# Designing a minibinder against a MerR-like DNA binding protein

The target was a MerR-like DNA binding protein from Chelatococcus asaccharovorans.

Target sequence: MTYSLREISRTLGLSIGRVEQWRSRDYIKPNPSGWTADDAVRLLVLHDLHEIGFNGSEISFAIDNLRGCNEFDGQYLVISGSPFMQEGPATFKLATHARVVDRDEVGALAADCGLVTIVNLGDVAARARKALTQ

Starting binder sequence: SALEFMKEVMKSAFEELKAQFEKALKEVKTQREARRALNDLKEKFKKEFIELVQKSGLSPEERIEILKEFNDELEKFNKEAFDKIEEKFS

Computed backbone of the complex, before any changes:
Amino acid sequence: MTYSLREISRTLGLSIGRVEQWRSRDYIKPNPSGWTADDAVRLLVLHDLHEIGFNGSEISFAIDNLRGCNEFDGQYLVISGSPFMQEGPATFKLATHARVVDRDEVGALAADCGLVTIVNLGDVAARARKALTQ
Amino acid sequence: SALEFMKEVMKSAFEELKAQFEKALKEVKTQREARRALNDLKEKFKKEFIELVQKSGLSPEERIEILKEFNDELEKFNKEAFDKIEEKFS
């Protein structure tokens, strides 16, 4: 089952213009045949990160870890490292790390960082399935 | 200049990173393993290059310039690397 950009945006409750902007900026790469249920999960993660204040570079590095991912239950996207350059007021997320891990690995990643963002991909996938089946 | 030298160092470092990733990609057996290898290489590479810039003697303005260019090149590498992972395992 595939969706147009317009269909998947409306179904997920996302701004069509915003989703078009994200695609044009290469923050998300849909399947060539159209937007899938797995792409809906990636879009909702992207939306959630955007809503809590992540910038484009942080989002790009994080969402690329979801490319080709089709098993979300029991998986977590963990974003860590310094969000800012240490040199002056220029802020870019050079040290940002992002990876998808199972629950057993989350604690180890958090132990090495002062601040982590954890996205429960199973919960986001459940949210996507609900939207797509209504 | 010191900035131009650092840009040449950066270029060579990315060539080595690409080679290390291609070698790792040949050896991994799953897409999950490929993503892990990529992330391990990127994280080590970022750390090493930031340390090199910190030791470089560049001015604050020059450090910002080289690190912005580094981030742009790393984003390009990242996109290309995930393209290759998907190509191998699709």

All structures and changes in binding described here were predicted by computer, and none was measured in an experiment.

## Helix 2 and the face of helix 3

The first mutant, R32S/F70M, was expected to reduce affinity sharply. The binder's R32, on helix 2, had only grazed the target's Q75, D102 and E105, and serine made no lasting contact. On helix 3, F70 had rested against target L94, whereas methionine found no stable partner. The binder's E43 also lost its salt bridge to target R99. Losing the aromatic packing may have mattered, though the two swaps were not tested separately.

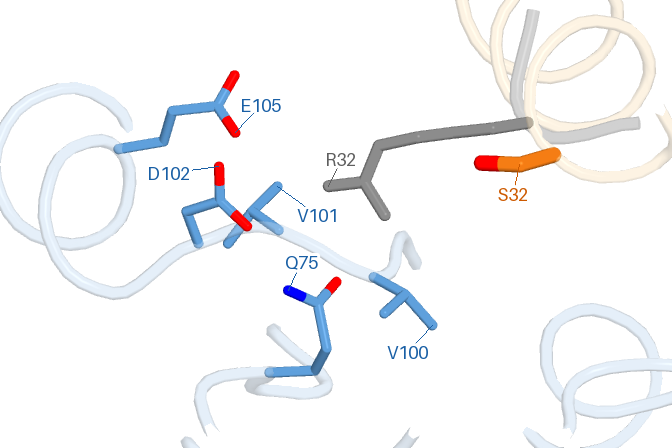
The R32S swap near target Q75, D102 and E105, with the old side chain in gray, the new one in orange and target residues in blue. Throughout, dashed lines are the polar contacts of just the one model drawn; the description keeps to bonds found in a majority of the models.

D83E/E86D, also made from the starting design, lowered predicted affinity. The binder's D83 had formed salt bridges with target K29 and R67; the longer glutamate kept only K29 and came close to the negatively charged target D26. At binder position 86, the shorter aspartate still paired with R67 but no longer lay against it. Both swaps preserved charge, which suggests that the placement of the charges mattered.

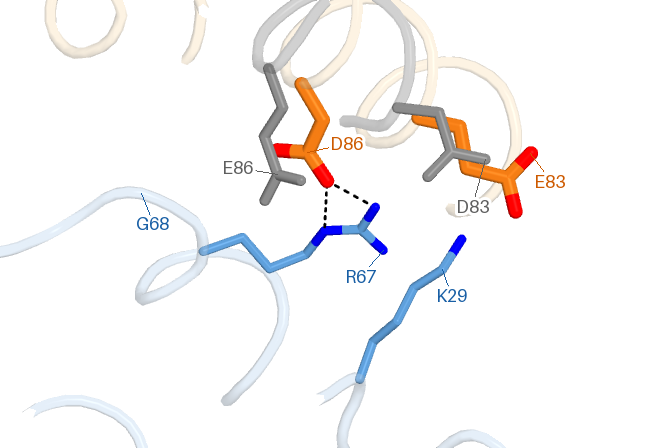
D83E/E86D beside the target's K29, R67 and G68.

For E75D/E86F, the expectation was reduced affinity. The binder's E75 had hydrogen-bonded to target S57 and lain against S57 and F61. Aspartate, one carbon shorter, lost these contacts and sat near target D64, where the like charges may have repelled. Phenylalanine at binder position 86 gave up target R67 and leaned on G68 instead.

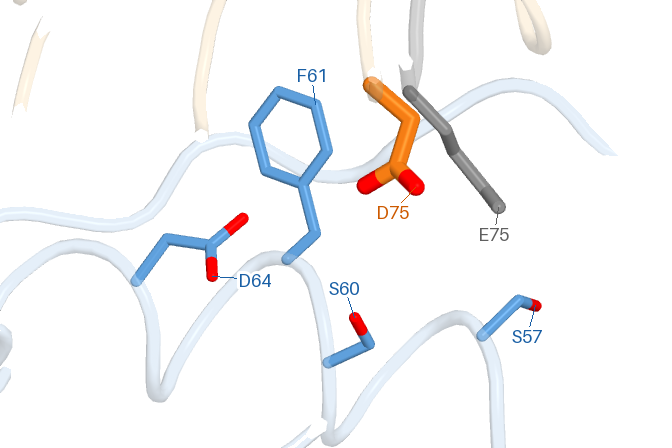
E75D with target S57, S60, F61 and D64.

R32K/K46T was expected to enhance affinity and became the running best. Lysine at binder position 32 kept the positive charge and, like arginine, only brushed the target. K46 had touched target L94 and H97, while the smaller threonine kept just H97. The binder's E75 also moved its hydrogen bond from target S57 to S60. These contacts offered no clear reason for the gain.

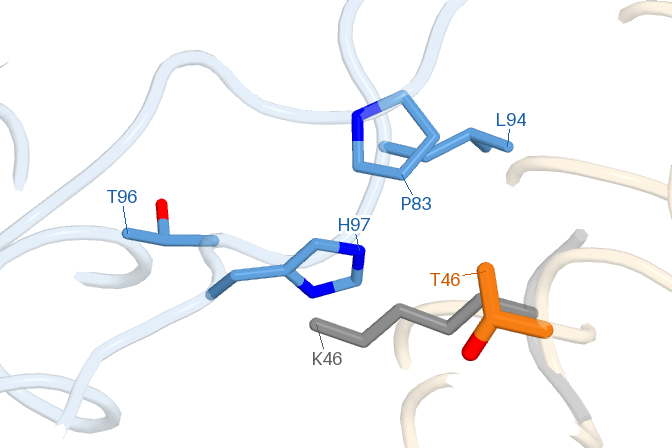
K46T near target P83, L94, T96 and H97.

## Helix 3 around target F61

Built on the new running best, L74F/E75R brought a large drop in expected affinity. Phenylalanine at binder position 74 kept leucine's contact with target F61 and added A95. Arginine at 75, however, lost glutamate's hydrogen bond to target S60 and scarcely met F61, while the binder's T46 parted from target H97. Either the added bulk or the reversed charge could have disturbed the fit.

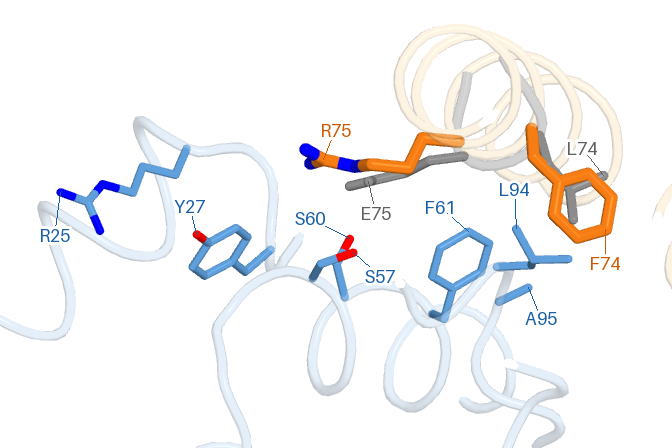
L74F/E75R among target residues including S57, S60, F61 and A95.

L74I/E75I was predicted to reduce affinity. The binder's I75 still lay against target F61, but its hydrocarbon side chain could not hydrogen-bond to target S60. At position 74, isoleucine hardly reached the F61 ring that leucine had covered. Isoleucine branches closer to the backbone than leucine, so the two can fit a surface differently despite their equal size.

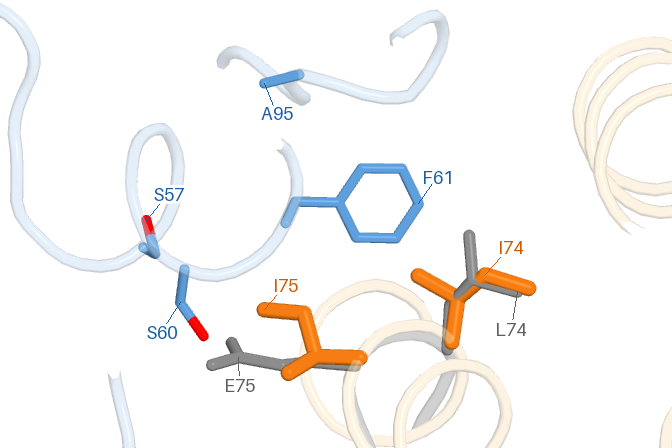
L74I/E75I facing target S57, S60, F61 and A95.

With N71L/E86K, expected affinity fell steeply. The binder's N71 had hydrogen-bonded to target S57 and the backbone of A95, and leucine replaced those bonds with nonpolar contacts to target F92 and L94. Lysine at binder position 86 lost both the salt bridge and the packing with target R67. A positive charge near that arginine was plausibly unfavorable, although the lost hydrogen bonds may also have contributed.

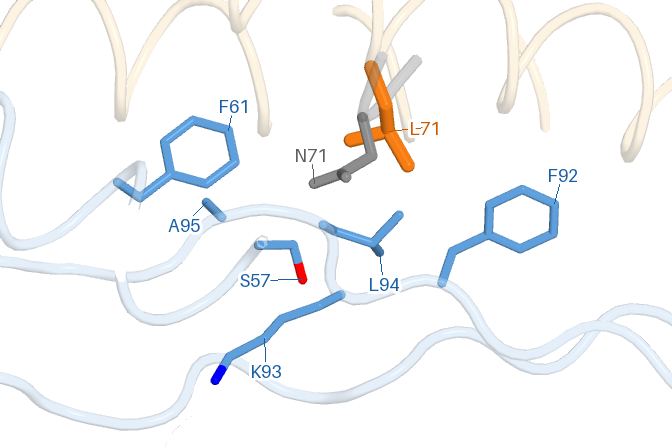
N71L with target S57, F61, F92, L94 and A95.

The mutant N78A/F82M was expected to reduce affinity greatly. The binder's N78 had both rested on target F61 and hydrogen-bonded to D64, but alanine retained only a faint touch on F61. The binder's F82 had spread across target D64, N65 and R67, and methionine lost N65. Both swaps thinned the contact along one face of helix 3, a likely reason for the decline.

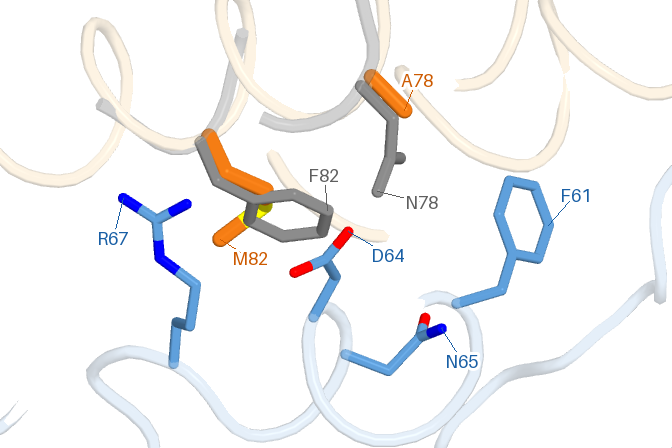
N78A/F82M opposite target F61, D64, N65 and R67.

## The patches around target R99, R67 and M85

K32N/R36M reduced predicted affinity. Asparagine at binder position 32 lost the marginal contacts that lysine had made. Methionine at 36 removed a positive charge from beside target R99, but also removed the salt bridge to target E105, and the binder's T46 slipped off target H97. The attraction to E105 may have been worth more than relief from the repulsion.

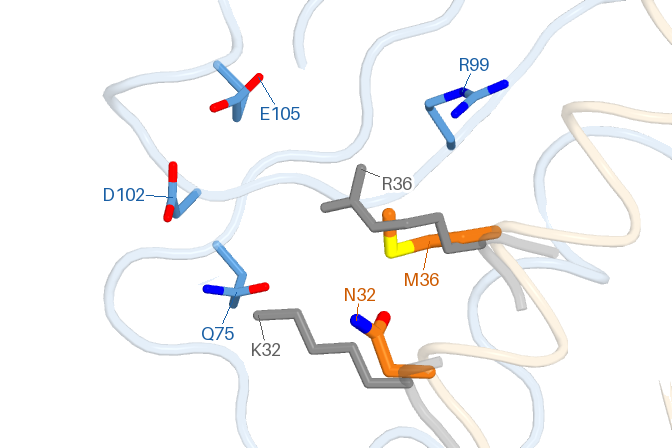
K32N/R36M near target Q75, R99, D102 and E105.

N71H/D83S left expected affinity essentially unchanged and was not carried forward. Histidine at binder position 71 exchanged asparagine's hydrogen bonds for packing against target F61 and L94. Serine at 83 gave up the salt bridges to target K29 and R67. Among other shifts, the binder's N39 gained a backbone hydrogen bond to target R99, while its R63 lost a salt bridge to target E87. Gains and losses may have balanced, so neither original side chain appeared indispensable.

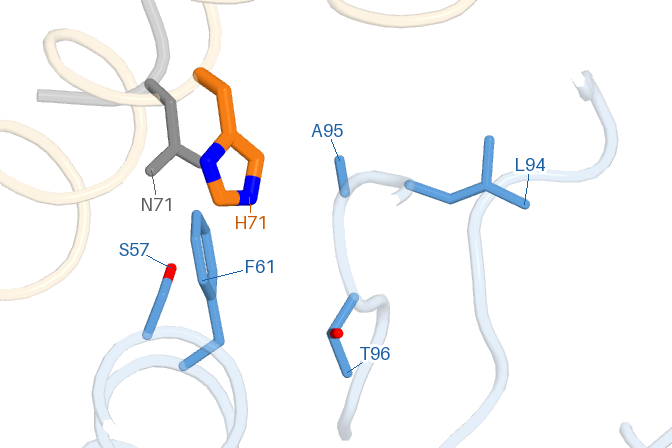
N71H beside target S57, F61, L94 and A95.

Q54M/E86V was predicted to enhance affinity, and both swaps joined R32K/K46T in the running best. The binder's Q54 had only skimmed target M85, whereas methionine settled against it, pairing two flexible nonpolar side chains. Valine at binder position 86 lost the salt bridge to target R67 but stayed in contact with that residue and added G68. Closer packing at either site may have outweighed the lost charge pair.

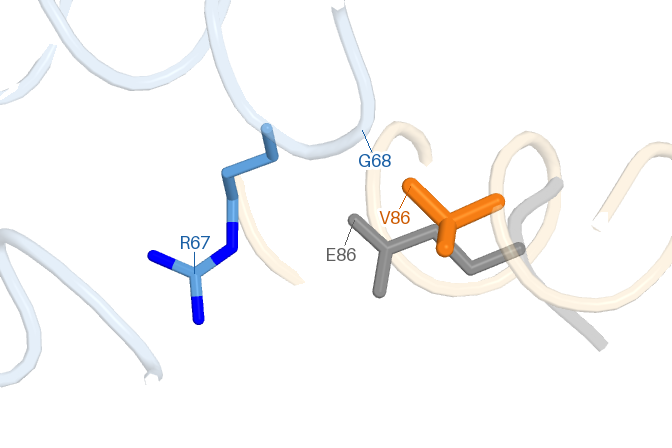
E86V next to target R67 and G68.

K42R/E43R was expected to reduce affinity severely. The binder's K42 had made no consistent contact, but E43 had lain against target H97 and formed a salt bridge with R99. The mutant could not be placed reliably on the target, so its contacts were unknown. A reasonable inference is that arginine at 43 turned an attraction to R99 into a repulsion.

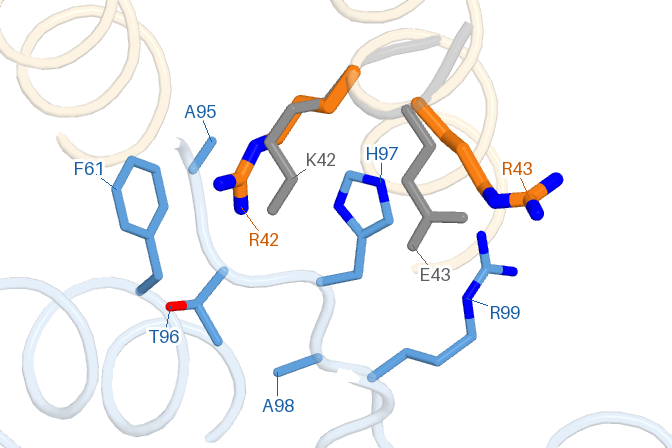
K42R/E43R laid onto the earlier design's pose, near target A95, H97 and R99.

A large loss of affinity was predicted for D40S/F82Y. In the running best, D40 formed a salt bridge with target R99, and F82 covered target D64, N65 and R67. Serine removed the charge, while tyrosine added a hydroxyl that would need room and a hydrogen-bonding partner. The modelled complex was too uncertain to show which mattered.

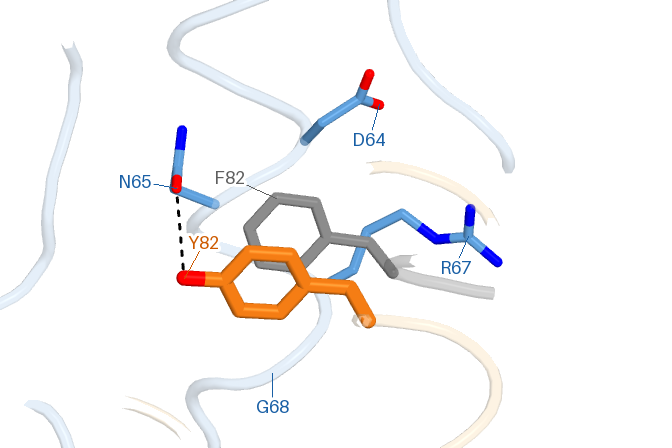
F82Y with target D64, N65, R67 and G68.

E43R/L67Y cut expected affinity by a wide margin. It repeated the charge reversal opposite target R99 and enlarged the binder's L67, which had nestled among target M85, F92 and L94. Tyrosine might have been too bulky or polar for that patch, but no dependable binding arrangement emerged. Both mutants containing E43R had now fared badly, casting suspicion on that swap without isolating it.

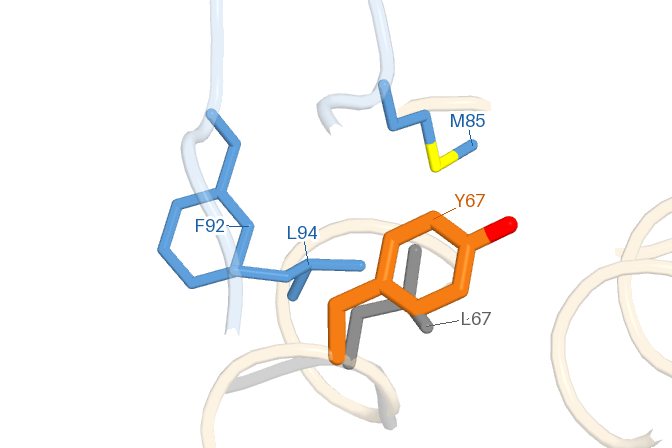
L67Y laid onto the earlier design's pose, beside target M85, F92 and L94.

## The polar surface around target D26 and D64

I64T/K79L was expected to reduce affinity. The binder's K79 had hydrogen-bonded to target S60 and the backbone of D26, and had formed a salt bridge with target D64. Leucine could make none of these bonds and touched only target R67. Threonine at binder position 64 also lost isoleucine's contact with target E87. The loss of the polar network at 79 seemed the likelier cause.

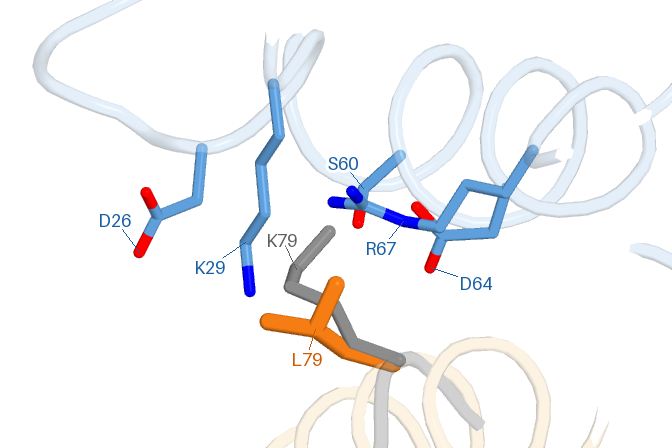
K79L among target D26, K29, S60, D64 and R67.

Predicted affinity dropped markedly with E75R/F82L. The binder's R75 looked well placed, keeping contact with target F61 while adding a hydrogen bond to S60 and a salt bridge to D64. Leucine at 82, though, held only target N65, losing D64 and R67. On helix 2, the binder's N39 lost its hydrogen bond to target N65, and D40 lost its salt bridge to target R99. The new contacts apparently did not make up for losses across both helices.

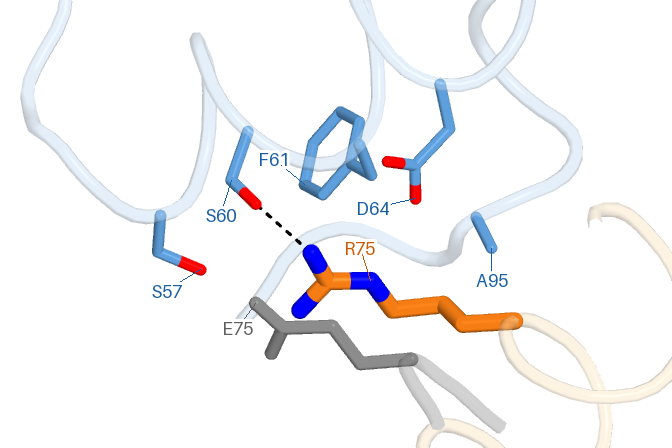
E75R facing target S57, S60, F61 and D64.

Q31D/K79R was expected to enhance affinity and was adopted into the running best. Arginine at binder position 79 kept lysine's contacts, added a hydrogen bond to the backbone of target R25 and lay against target Y27. Its broad guanidinium group can donate hydrogen bonds in several directions, which probably suited this oxygen-rich site. The binder's D31 made no persistent contact where glutamine had grazed target R67, G68 and C69. Nearby, the binder's R35 gained hydrogen bonds to the backbones of target N65 and R67, so an indirect contribution from Q31D remained possible.

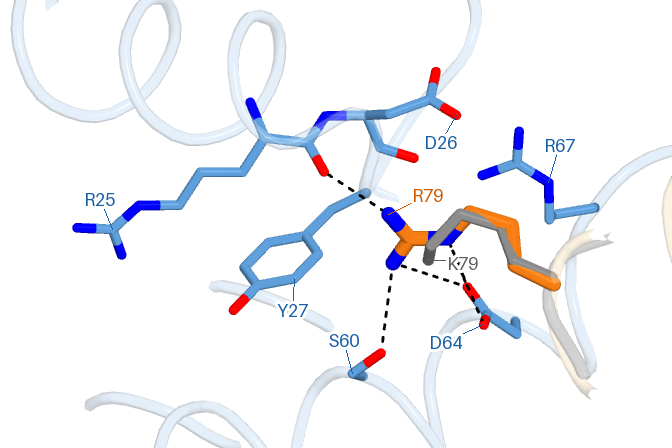
K79R with target R25, D26, Y27, S60, D64 and R67.

Against that running best, E43V/R79H reduced expected affinity. Valine at binder position 43 still touched target H97 but could not form the salt bridge to R99. Histidine at 79 hydrogen-bonded to target S60, D64 and R67, yet no longer reached R25, D26 or Y27 and made no salt bridge with D64. Being shorter than arginine and mostly neutral, it was probably only a partial substitute.

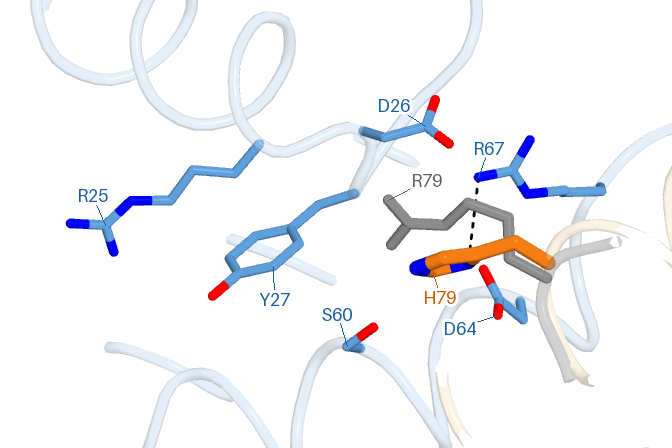
R79H near target R25, D26, Y27, S60, D64 and R67.

F82L/D83A was predicted to reduce affinity drastically. The binder's F82 had rested on target D64 and N65, and D83 had paired with target K29 and R67. No trustworthy placement of the mutant was obtained. Because serine at 83 had been tolerated alongside N71H, while every mutant that replaced F82 fared much worse, the missing phenyl ring was the stronger suspect.

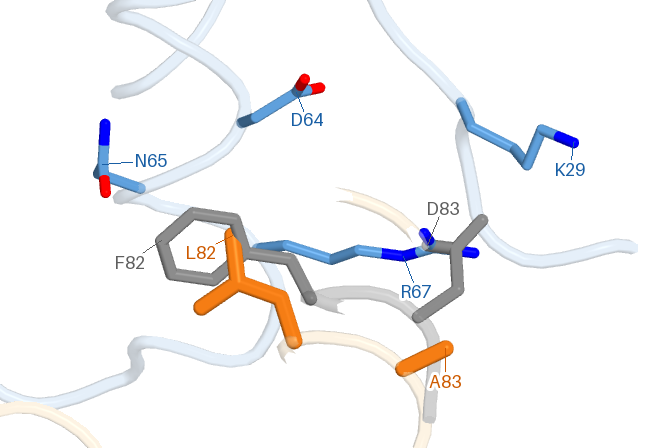
F82L/D83A with target K29, D64, N65 and R67.

## The whole interface

The best design overall combined Q31D/R32K/K46T/Q54M/K79R/E86V. Together these swaps were expected to enhance affinity greatly over the starting design, and the interface was predicted with confidence.

Final binder sequence: SALEFMKEVMKSAFEELKAQFEKALKEVKTDKEARRALNDLKEKFTKEFIELVMKSGLSPEERIEILKEFNDELEKFNREAFDKIVEKFS

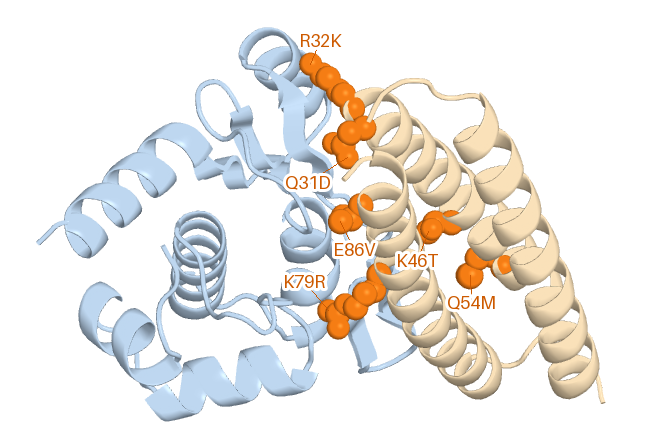
The whole final complex, with the target in pale blue, the binder in pale orange and the side chains that differ from the start as orange spheres.

Every mutant carried two swaps, so preferences at single positions remained inferences. On the binder's helix 3, the predictions favored arginine at 79, reaching target S60, D64 and the backbones of R25 and D26, and phenylalanine at 82, lying over target D64 and N65. Around target F61 they favored leucine at 74, glutamate at 75 and asparagine at 78, a mix of packing and hydrogen bonding. A compact valine at 86 suited target R67 and G68, while binder positions 71 and 83 showed some latitude.

On helix 2, the predictions favored keeping the acidic D40 and E43 opposite target R99, and the basic K32 and R36 opposite target D102 and E105, along with a small threonine at 46. The target's nonpolar patch of M85, F92 and L94 was matched by the binder's I50, M54 and L67, and keeping phenylalanine at binder position 70 also appeared preferable.

The predictions argued most consistently against replacing the binder's F82, removing or reversing the charge of E43, and substituting E75, even with aspartate. They also disfavored leucine or histidine at binder position 79, where a long, positively charged hydrogen-bond donor fared best.